# Varying a nanobody against Meloidogyne major sperm protein

The target, major sperm protein from Meloidogyne: MAATPVTVNPPSIEVPAAAGNCSLELTNSAAEVACFFKPSKSSPLLNPLLQVRYCFKVKSTDNAHYRVKPVFGFVEAGGAGQLEVTRLAGPPSNDDRLEILFLPVDADTPDPKAPFSAGTSPAFVLDVPLIAQ

The starting nanobody: AVQLQASGGGFVQPGGSLRLSCAASGFISSDYTMGWFRQAPGKEREFVSYIILIYGSAQYEDSVKGRFTISRDNSKNTVYLQMNSLRAEDTATYYCAATRYFVPRSSDYDYWGQGTQVTVSS

Structure prediction before any mutation:
Amino acid sequence: MAATPVTVNPPSIEVPAAAGNCSLELTNSAAEVACFFKPSKSSPLLNPLLQVRYCFKVKSTDNAHYRVKPVFGFVEAGGAGQLEVTRLAGPPSNDDRLEILFLPVDADTPDPKAPFSAGTSPAFVLDVPLIAQ
Amino acid sequence: AVQLQASGGGFVQPGGSLRLSCAASGFISSDYTMGWFRQAPGKEREFVSYIILIYGSAQYEDSVKGRFTISRDNSKNTVYLQMNSLRAEDTATYYCAATRYFVPRSSDYDYWGQGTQVTVSS
């Protein structure tokens, strides 16, 4: 199974159903990603995996009991980003998730929301289970 | 050098469908995104759609959303534009183009194909 270029930690979120907070770290690694075409040795632009910046958008399957901050952001090439997930009081649940949508962006892109507002479909999506006990 | 060959144009009645193809050759590995543009006589060329080749992520100009679908076949180095529910205002020469940017502006496209004519007329 091919790894995505961004990984999450922890891989699932467990919080008390009554209330809780959890930090989630997004890591944009230099991990190898399959290229559309084979790289050319004569082009320095063909080492894109080490320099690919992503923007992200966070969606929740249960907006009544979960808040996420920020909803839009960047993960710089070789860097990490942080999300705060807040559980609001409600009944226990184990069938919800966060969906984190990613798009590659150029280094000079100023607004992480704009590619999503324009309707560009996501490159990949990370699902993070939400468990409230 | 990248070479782009657009094809699939023709005459069609309103409400009809056409599928355009853009076959690419050359240094495709340095071009991250391909797009379609169109130009009617006497008008400026306008953006239609793009696709980020490595991921298949797509964007559409508002007037074609829901009617046009861009896709790619990596094994054939080819991008397609499926055009459904065609209207008279879709009549134009359609051009495919390629760029090294992931999320390009219209001025960022470095390579252009020759156009293929689409005529929607009763």
């Amino acid at each position: 199974m091919a790894a995505t270029p961004v990984t999450v930690n922890p891989p699932s979120i467990e919080v008390p159903a009554a209330a809780g907070n959890c930090s989630l770290e997004l890591t944009n690694s230099a991990a190898e990603v399959a290229c559309f075409f084979k790289p050319s040795k004569s082009s320095p632009l063909l080492n894109p995996l080490l320099q690919v910046r992503y923007c992200f958008k966070v969606k929740s399957t249960d907006n009544a009991h979960y808040r996420v901050k920020p909803v839009f952001g960047f993960v710089e090439a070789g860097g990490a980003g942080q999300l705060e997930v807040t559980r609001l009081a409600g009944p226990p649940s184990n069938d919800d998730r966060l969906e984190i949508l990613f798009l590659p962006v150029d280094a000079d892109t100023p607004d992480p929301k704009a590619p999503f507002s324009a309707g560009t479909s996501p490159a990949f999506v990370l699902d993070v289970p939400l468990i409230a006990q | 050098a990248v070479q782009l060959q657009a094809s699939g144009g023709g005459f069609v009645q309103p409400g009809g469908s056409l599928r355009l193809s853009c076959a690419a050759s050359g240094f495709i590995s340095s071009d991250y995104t391909m797009g379609w543009f169109r130009q009617a006589p006497g008008k400026e060329r306008e953006f239609v759609s793009y696709i980020i080749l490595i991921y298949g992520s797509a964007q559409y100009e508002d007037s074609v959303k829901g009617r046009f679908t861009i896709s790619r076949d990596n094994s054939k180095n080819t991008v397609y534009l499926q055009m459904n529910s065609l209207r008279a205002e879709d009549t134009a020469t359609y051009y495919c183009a390629a760029t090294r940017y992931f999320v390009p502006r219209s001025s960022d496209y470095d390579y252009w194909g020759q156009g293929t004519q689409v005529t929607v007329s009763s």

The site combines a hydrophobic patch around target Val52, Pro104 and Val105, an acidic loop bearing Asp106 and Asp108, and the stretch from Thr120 to Ala123. The nanobody meets it mainly through CDR2 and CDR3. Numbering is sequential along each chain, with no antibody scheme. Every structure and binding outcome here is computed rather than measured.

1. Q: Weaker or stronger: the binder with Phe102→Arg in CDR3? A: Far weaker, by prediction. Phe102 rests against target Val52, Pro104, Val105 and Asp106, whereas the arginine variant finds no reliable binding position. This largely nonpolar patch probably suits a ring better than a charge. The starting design remains the parent sequence, the best so far and the basis for the next swap.

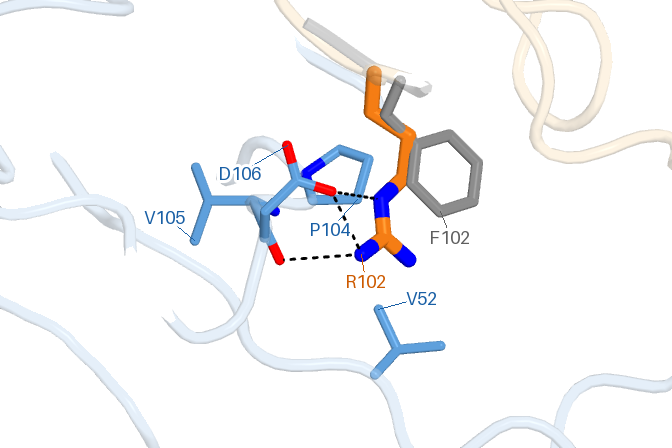
Phe102→Arg, with the old side chain gray, the new one orange and target Val52, Pro104, Val105 and Asp106 blue. Each close-up shows one of several predicted models, with close polar atoms joined by dashes; only those that persist from model to model count as bonds in the text.

2. Q: Is Tyr101→Lys in CDR3 something I'd regret ordering? A: No, it greatly improves predicted binding. Lysine keeps tyrosine's contact with target Asp106 and adds a salt bridge to Asp108, so complementary charge is the likely benefit. Binder Val103 also gains contact with target Val105, while binder Tyr50 loses its hydrogen bond to target Thr120. Lys101 joins the parent sequence.

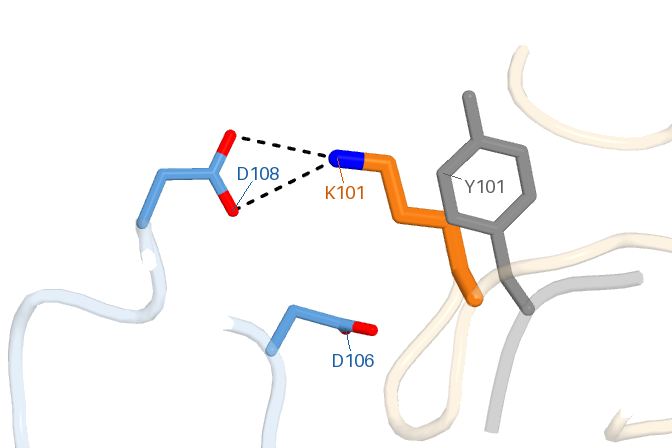
Tyr101→Lys beside target Asp106 and Asp108.

3. Q: What does Ile54→Val in CDR2 do to affinity? A: Nothing meaningful in the prediction. Both side chains touch target Val33, so isoleucine's extra carbon seems dispensable. The parent sequence keeps Ile54.

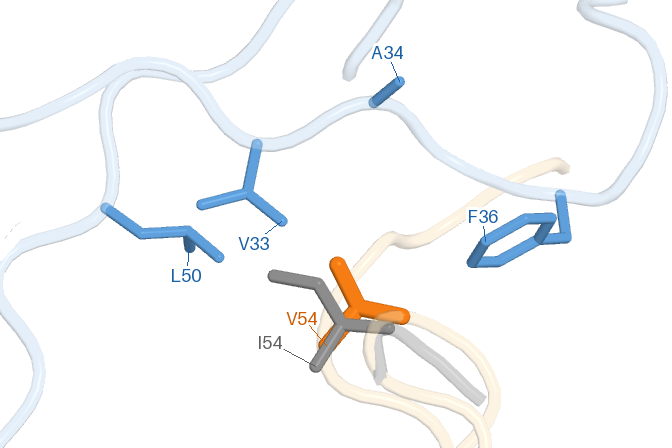
Ile54→Val with target Val33, Ala34, Phe36 and Leu50.

4. Q: Weaker or stronger: the binder with Val103→Asn in CDR3? A: Weaker, as modelled. The backbone hydrogen bond to target Asp106 survives, but contact with target Val105 goes, plausibly because a polar amide is a poor partner for it. Binder Tyr50 regains its bond to target Thr120 without making up the loss. Val103 stays.

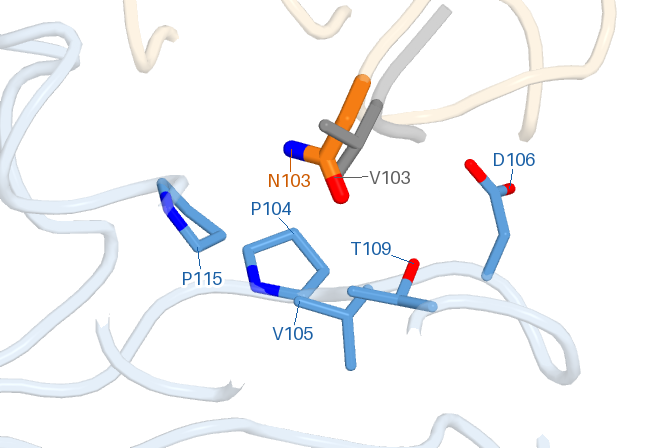
Val103→Asn with target Pro104, Val105, Asp106, Thr109 and Pro115.

5. Q: Would I regret ordering Tyr50→Phe in CDR2? A: No, predicted binding improves. Either ring only grazes target Thr120, so the contacts do not explain the gain. Perhaps a hydroxyl that no longer bonds to the target is better removed. Phe50 is carried forward.

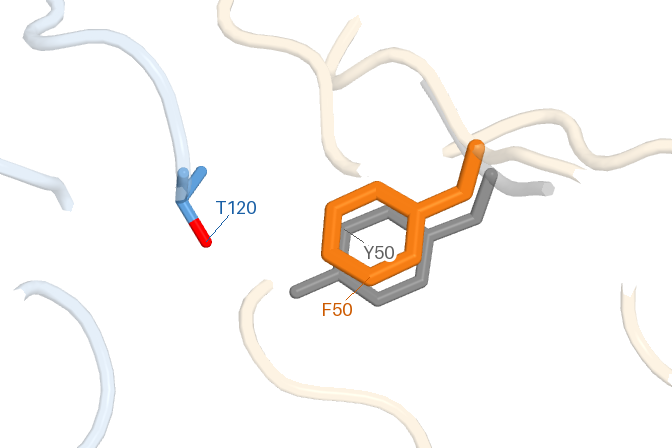
Tyr50→Phe beside target Thr120.

6. Q: What does Ala58→Thr in CDR2 do to affinity? A: Predicted affinity holds steady. Threonine keeps alanine's backbone hydrogen bonds to target Ser121 and adds a side-chain bond. Binder Ala24, Tyr32 and Phe50 gain contacts, but binder Val103 lets go of target Val105 and Asp106, so the changes may cancel. Ala58 stays.

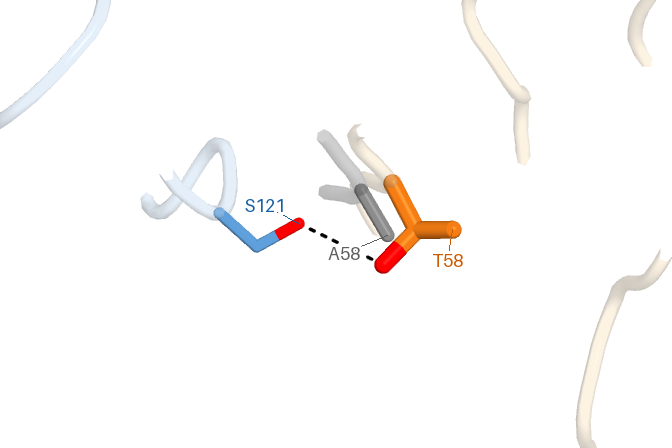
Ala58→Thr beside target Ser121.

7. Q: Weaker or stronger: the binder with Ser57→Phe in CDR2? A: Far weaker in the prediction. Serine hydrogen-bonds to the backbone of target Ser121 and Ala123; with phenylalanine, no trustworthy complex emerges. The ring cannot make those bonds and is probably too bulky. Ser57 is retained.

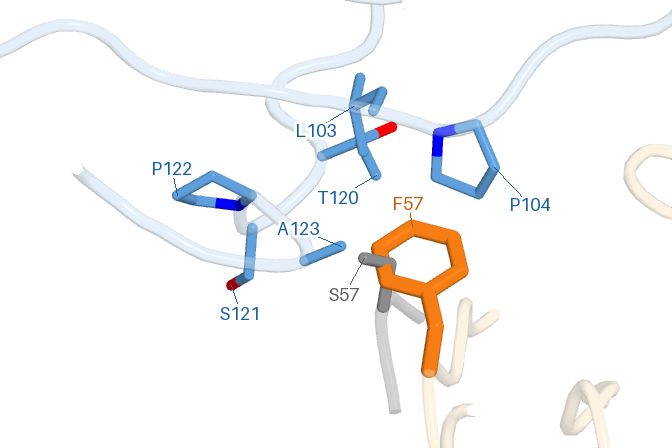
Ser57→Phe with target Leu103, Pro104 and Thr120 through Ala123.

8. Q: Is Lys101→Thr an order I'd regret? A: Probably; computed binding gets worse. Short, neutral threonine loses the salt bridge to target Asp108 and hardly reaches Asp106, which supports a role for lysine's length and charge. Binder Val103 also loses its hold, although binder Phe50 settles against target Thr120. Lys101 stays.

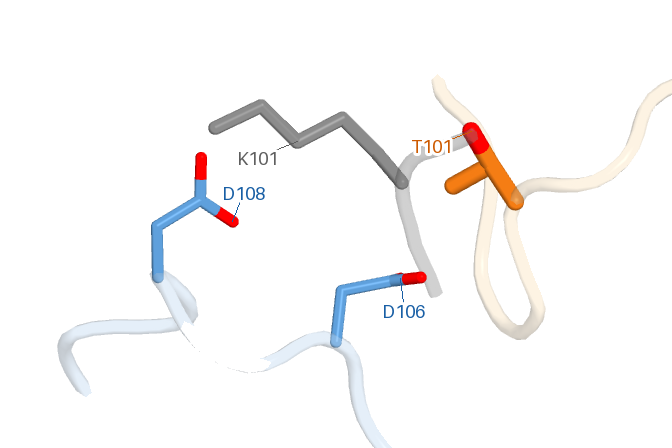
Lys101→Thr beside target Asp106 and Asp108.

9. Q: What does Ala58→Gly do to affinity? A: It lowers predicted affinity. The backbone bonds to target Ser121 persist, but neighbouring binder Ser57 loses its own bond to that residue, and binder Val103 releases target Val105 and Asp106. New contacts from binder Ala24, Phe50 and Leu53 do not compensate. Glycine may loosen a backbone that alanine and threonine both steady. We keep Ala58.

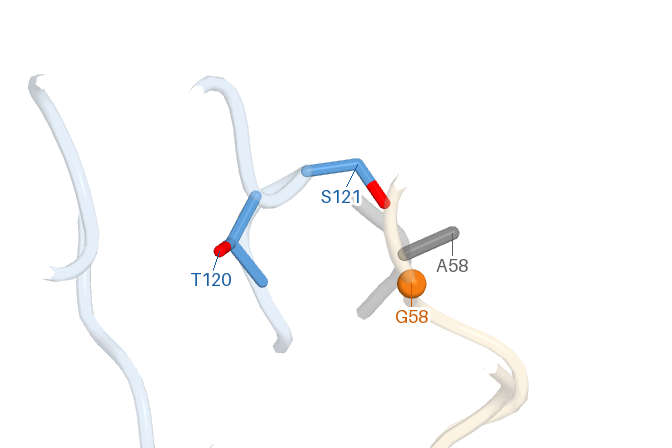
Ala58→Gly beside target Thr120 and Ser121.

10. Q: Weaker or stronger: the binder with Leu53→Ile in CDR2? A: Stronger, by prediction. Leu53 has no consistent target contact in the current parent sequence, and isoleucine has none either. However, the binder shifts and its Phe102 gains contact with target Val52, suggesting an indirect effect through loop shape. Ile53 joins the parent sequence.

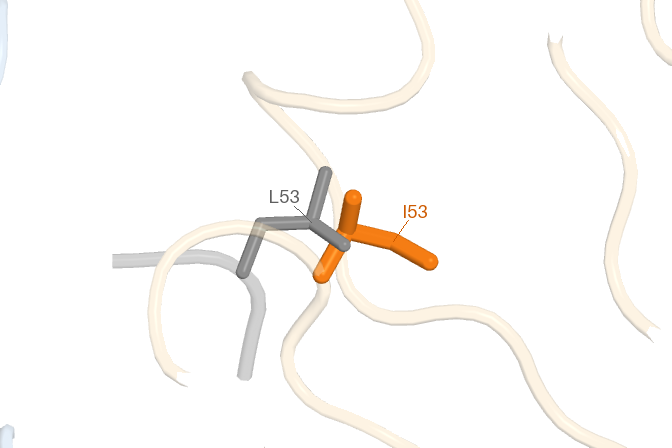
Leu53→Ile, with no target residue near enough to draw.

11. Q: Would I regret ordering Phe102→Lys? A: Very likely; predicted binding gets much worse. Lysine still lies against target Pro104 and Val105, touches Asp106 and keeps the backbone bond to it. But contact with target Val52 goes and the binder moves. A flexible, charged chain seems a poor substitute for a flat hydrophobic ring. Phe102 stays.

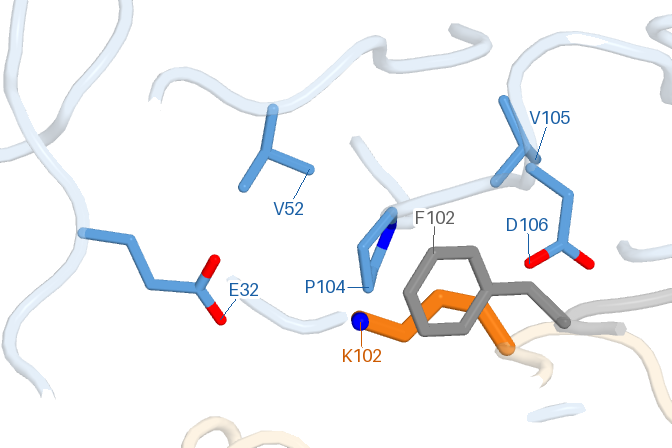
Phe102→Lys with target Glu32, Val52, Pro104, Val105 and Asp106.

12. Q: What does going back with Lys101→Tyr do to affinity? A: It sharply lowers computed affinity. Tyrosine still touches target Asp106, but the salt bridge to Asp108 disappears. The binder repositions, gaining contacts through its Ala24, Tyr32 and Met34 while its Val103 leaves target Val105. Those additions apparently cannot replace the charge pairing, and Lys101 stays.

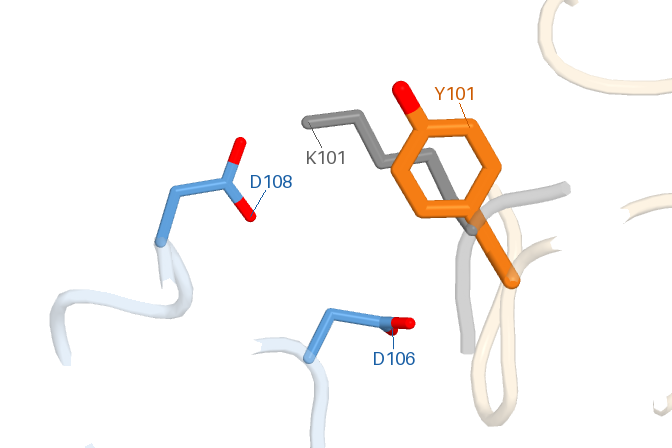
Lys101→Tyr beside target Asp106 and Asp108.

13. Q: Weaker or stronger: the binder with Val103→Phe? A: Weaker, as predicted for the complex. The ring keeps valine's contacts with target Val105 and Pro115 and the backbone bond to Asp106, and also reaches target Leu103 and Thr120. Yet the binder shifts, and its Gln59 no longer rests on Thr120. The added bulk may displace more than it contributes. We keep Val103.

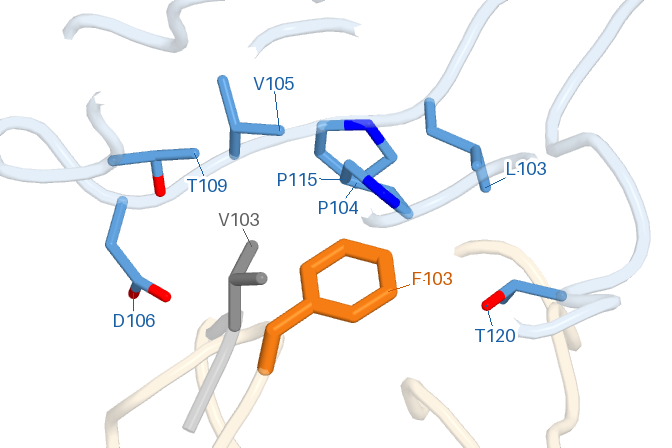
Val103→Phe with target Leu103 through Asp106, Thr109, Pro115 and Thr120.

14. Q: Is Ser57→Thr something I'd regret ordering? A: Very likely; modelled binding is far worse. Threonine still hydrogen-bonds to target Ser121 and now touches target Leu103, but loses the bond to the backbone of Ala123. Its extra methyl probably turns the hydroxyl away from serine's bridging position. Ser57 stays.

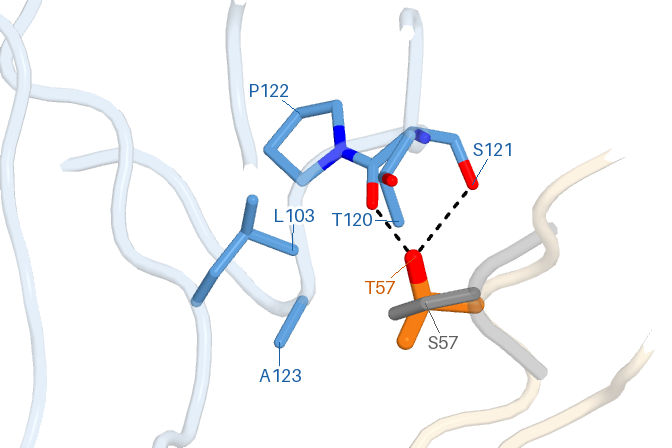
Ser57→Thr with target Leu103 and Thr120 through Ala123.

15. Q: What does Arg100→Lys in CDR3 do to affinity? A: Nothing meaningful is predicted. The binder shifts, but both residues are positive and only brush target Asp106, which may be why the swap matters so little. The parent sequence keeps Arg100.

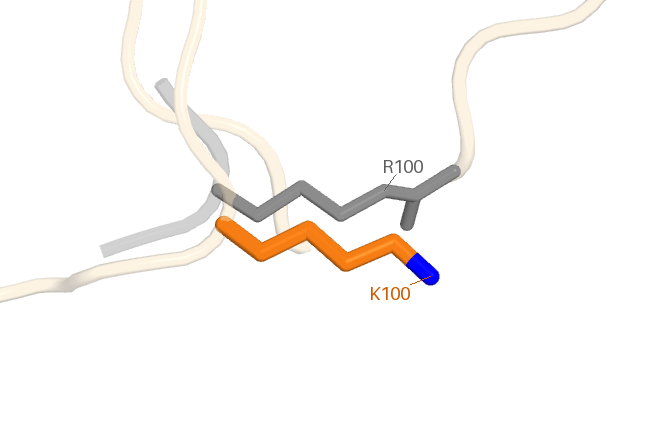
Arg100→Lys, with no target residue near enough to draw.

16. Q: Weaker or stronger: Ile54→Val, now on the updated parent sequence? A: Neither, by prediction. Isoleucine here lies against target Phe37 and Leu49, while valine merely skims target Val33. Those contacts appear to contribute little, and Ile54 stays.

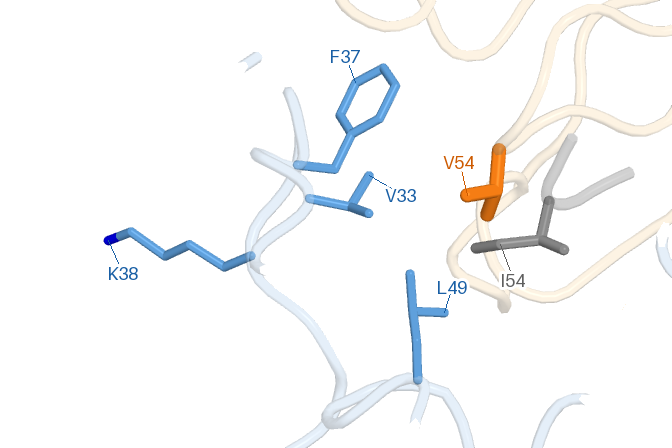
Ile54→Val with target Val33, Phe37, Lys38 and Leu49.

17. Q: Would I regret ordering Phe102→Arg on this parent sequence? A: Very likely; predicted binding falls steeply, as in round 1. This time arginine keeps the contacts with target Val52, Pro104 and Val105 and the backbone bond to Asp106, which it also rests against. But the binder moves and its Val103 loses target Val105. Reaching the same neighbours probably does not repay the cost of placing a charge among them. Phe102 stays.

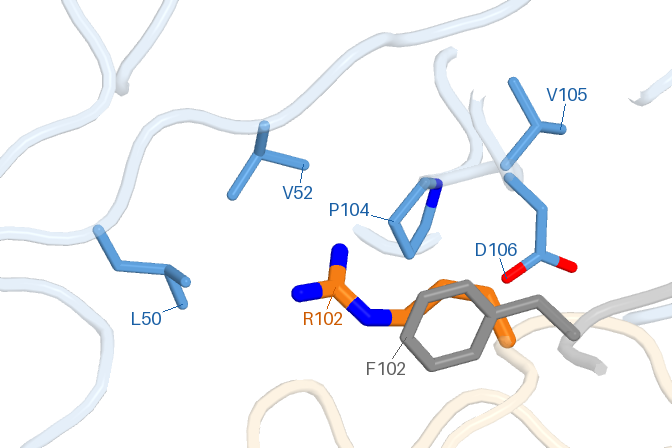
Phe102→Arg with target Leu50, Val52, Pro104, Val105 and Asp106.

The best-ranked variant is the one from round 10, carrying Tyr50→Phe, Leu53→Ile and Tyr101→Lys, and it is predicted to bind far better than the start.

Its sequence: AVQLQASGGGFVQPGGSLRLSCAASGFISSDYTMGWFRQAPGKEREFVSFIIIIYGSAQYEDSVKGRFTISRDNSKNTVYLQMNSLRAEDTATYYCAATRKFVPRSSDYDYWGQGTQVTVSS

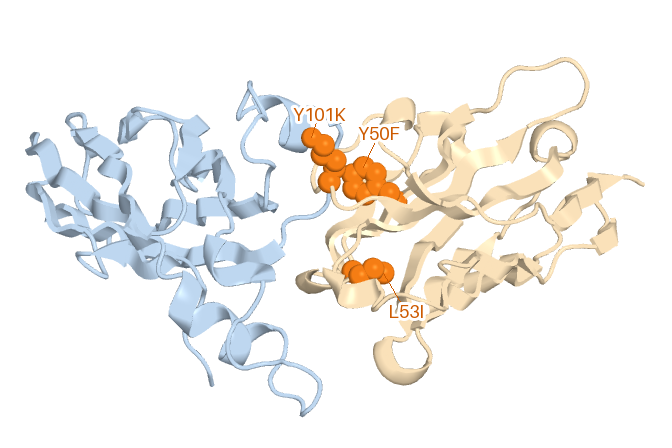
The final complex, with the target pale blue, the binder pale orange and the side chains that differ from the start as orange spheres.

So what does this target want from a binder? In CDR3, the predictions favor a long, positive lysine at 101 to pair with target Asp108, an aromatic phenylalanine at 102 against target Val52, Pro104 and Val105, and a compact, nonpolar valine at 103 against target Val105 and Pro115.

In CDR2, they favor a small serine at 57 to bridge the backbone of target Ser121 and Ala123, with alanine or threonine at 58. Phenylalanine at 50 and isoleucine at 53 also help, for less certain reasons. Binder Ile52, Tyr55 and Gln59 contact the target too, but no swap tests them. Binder position 54 accepts isoleucine or valine, and position 100 in CDR3 accepts arginine or lysine.

The predictions argue against a positive charge at binder position 102, losing the charge at 101, a polar or bulky residue at 103, glycine at 58, and enlarging Ser57 by even a methyl group.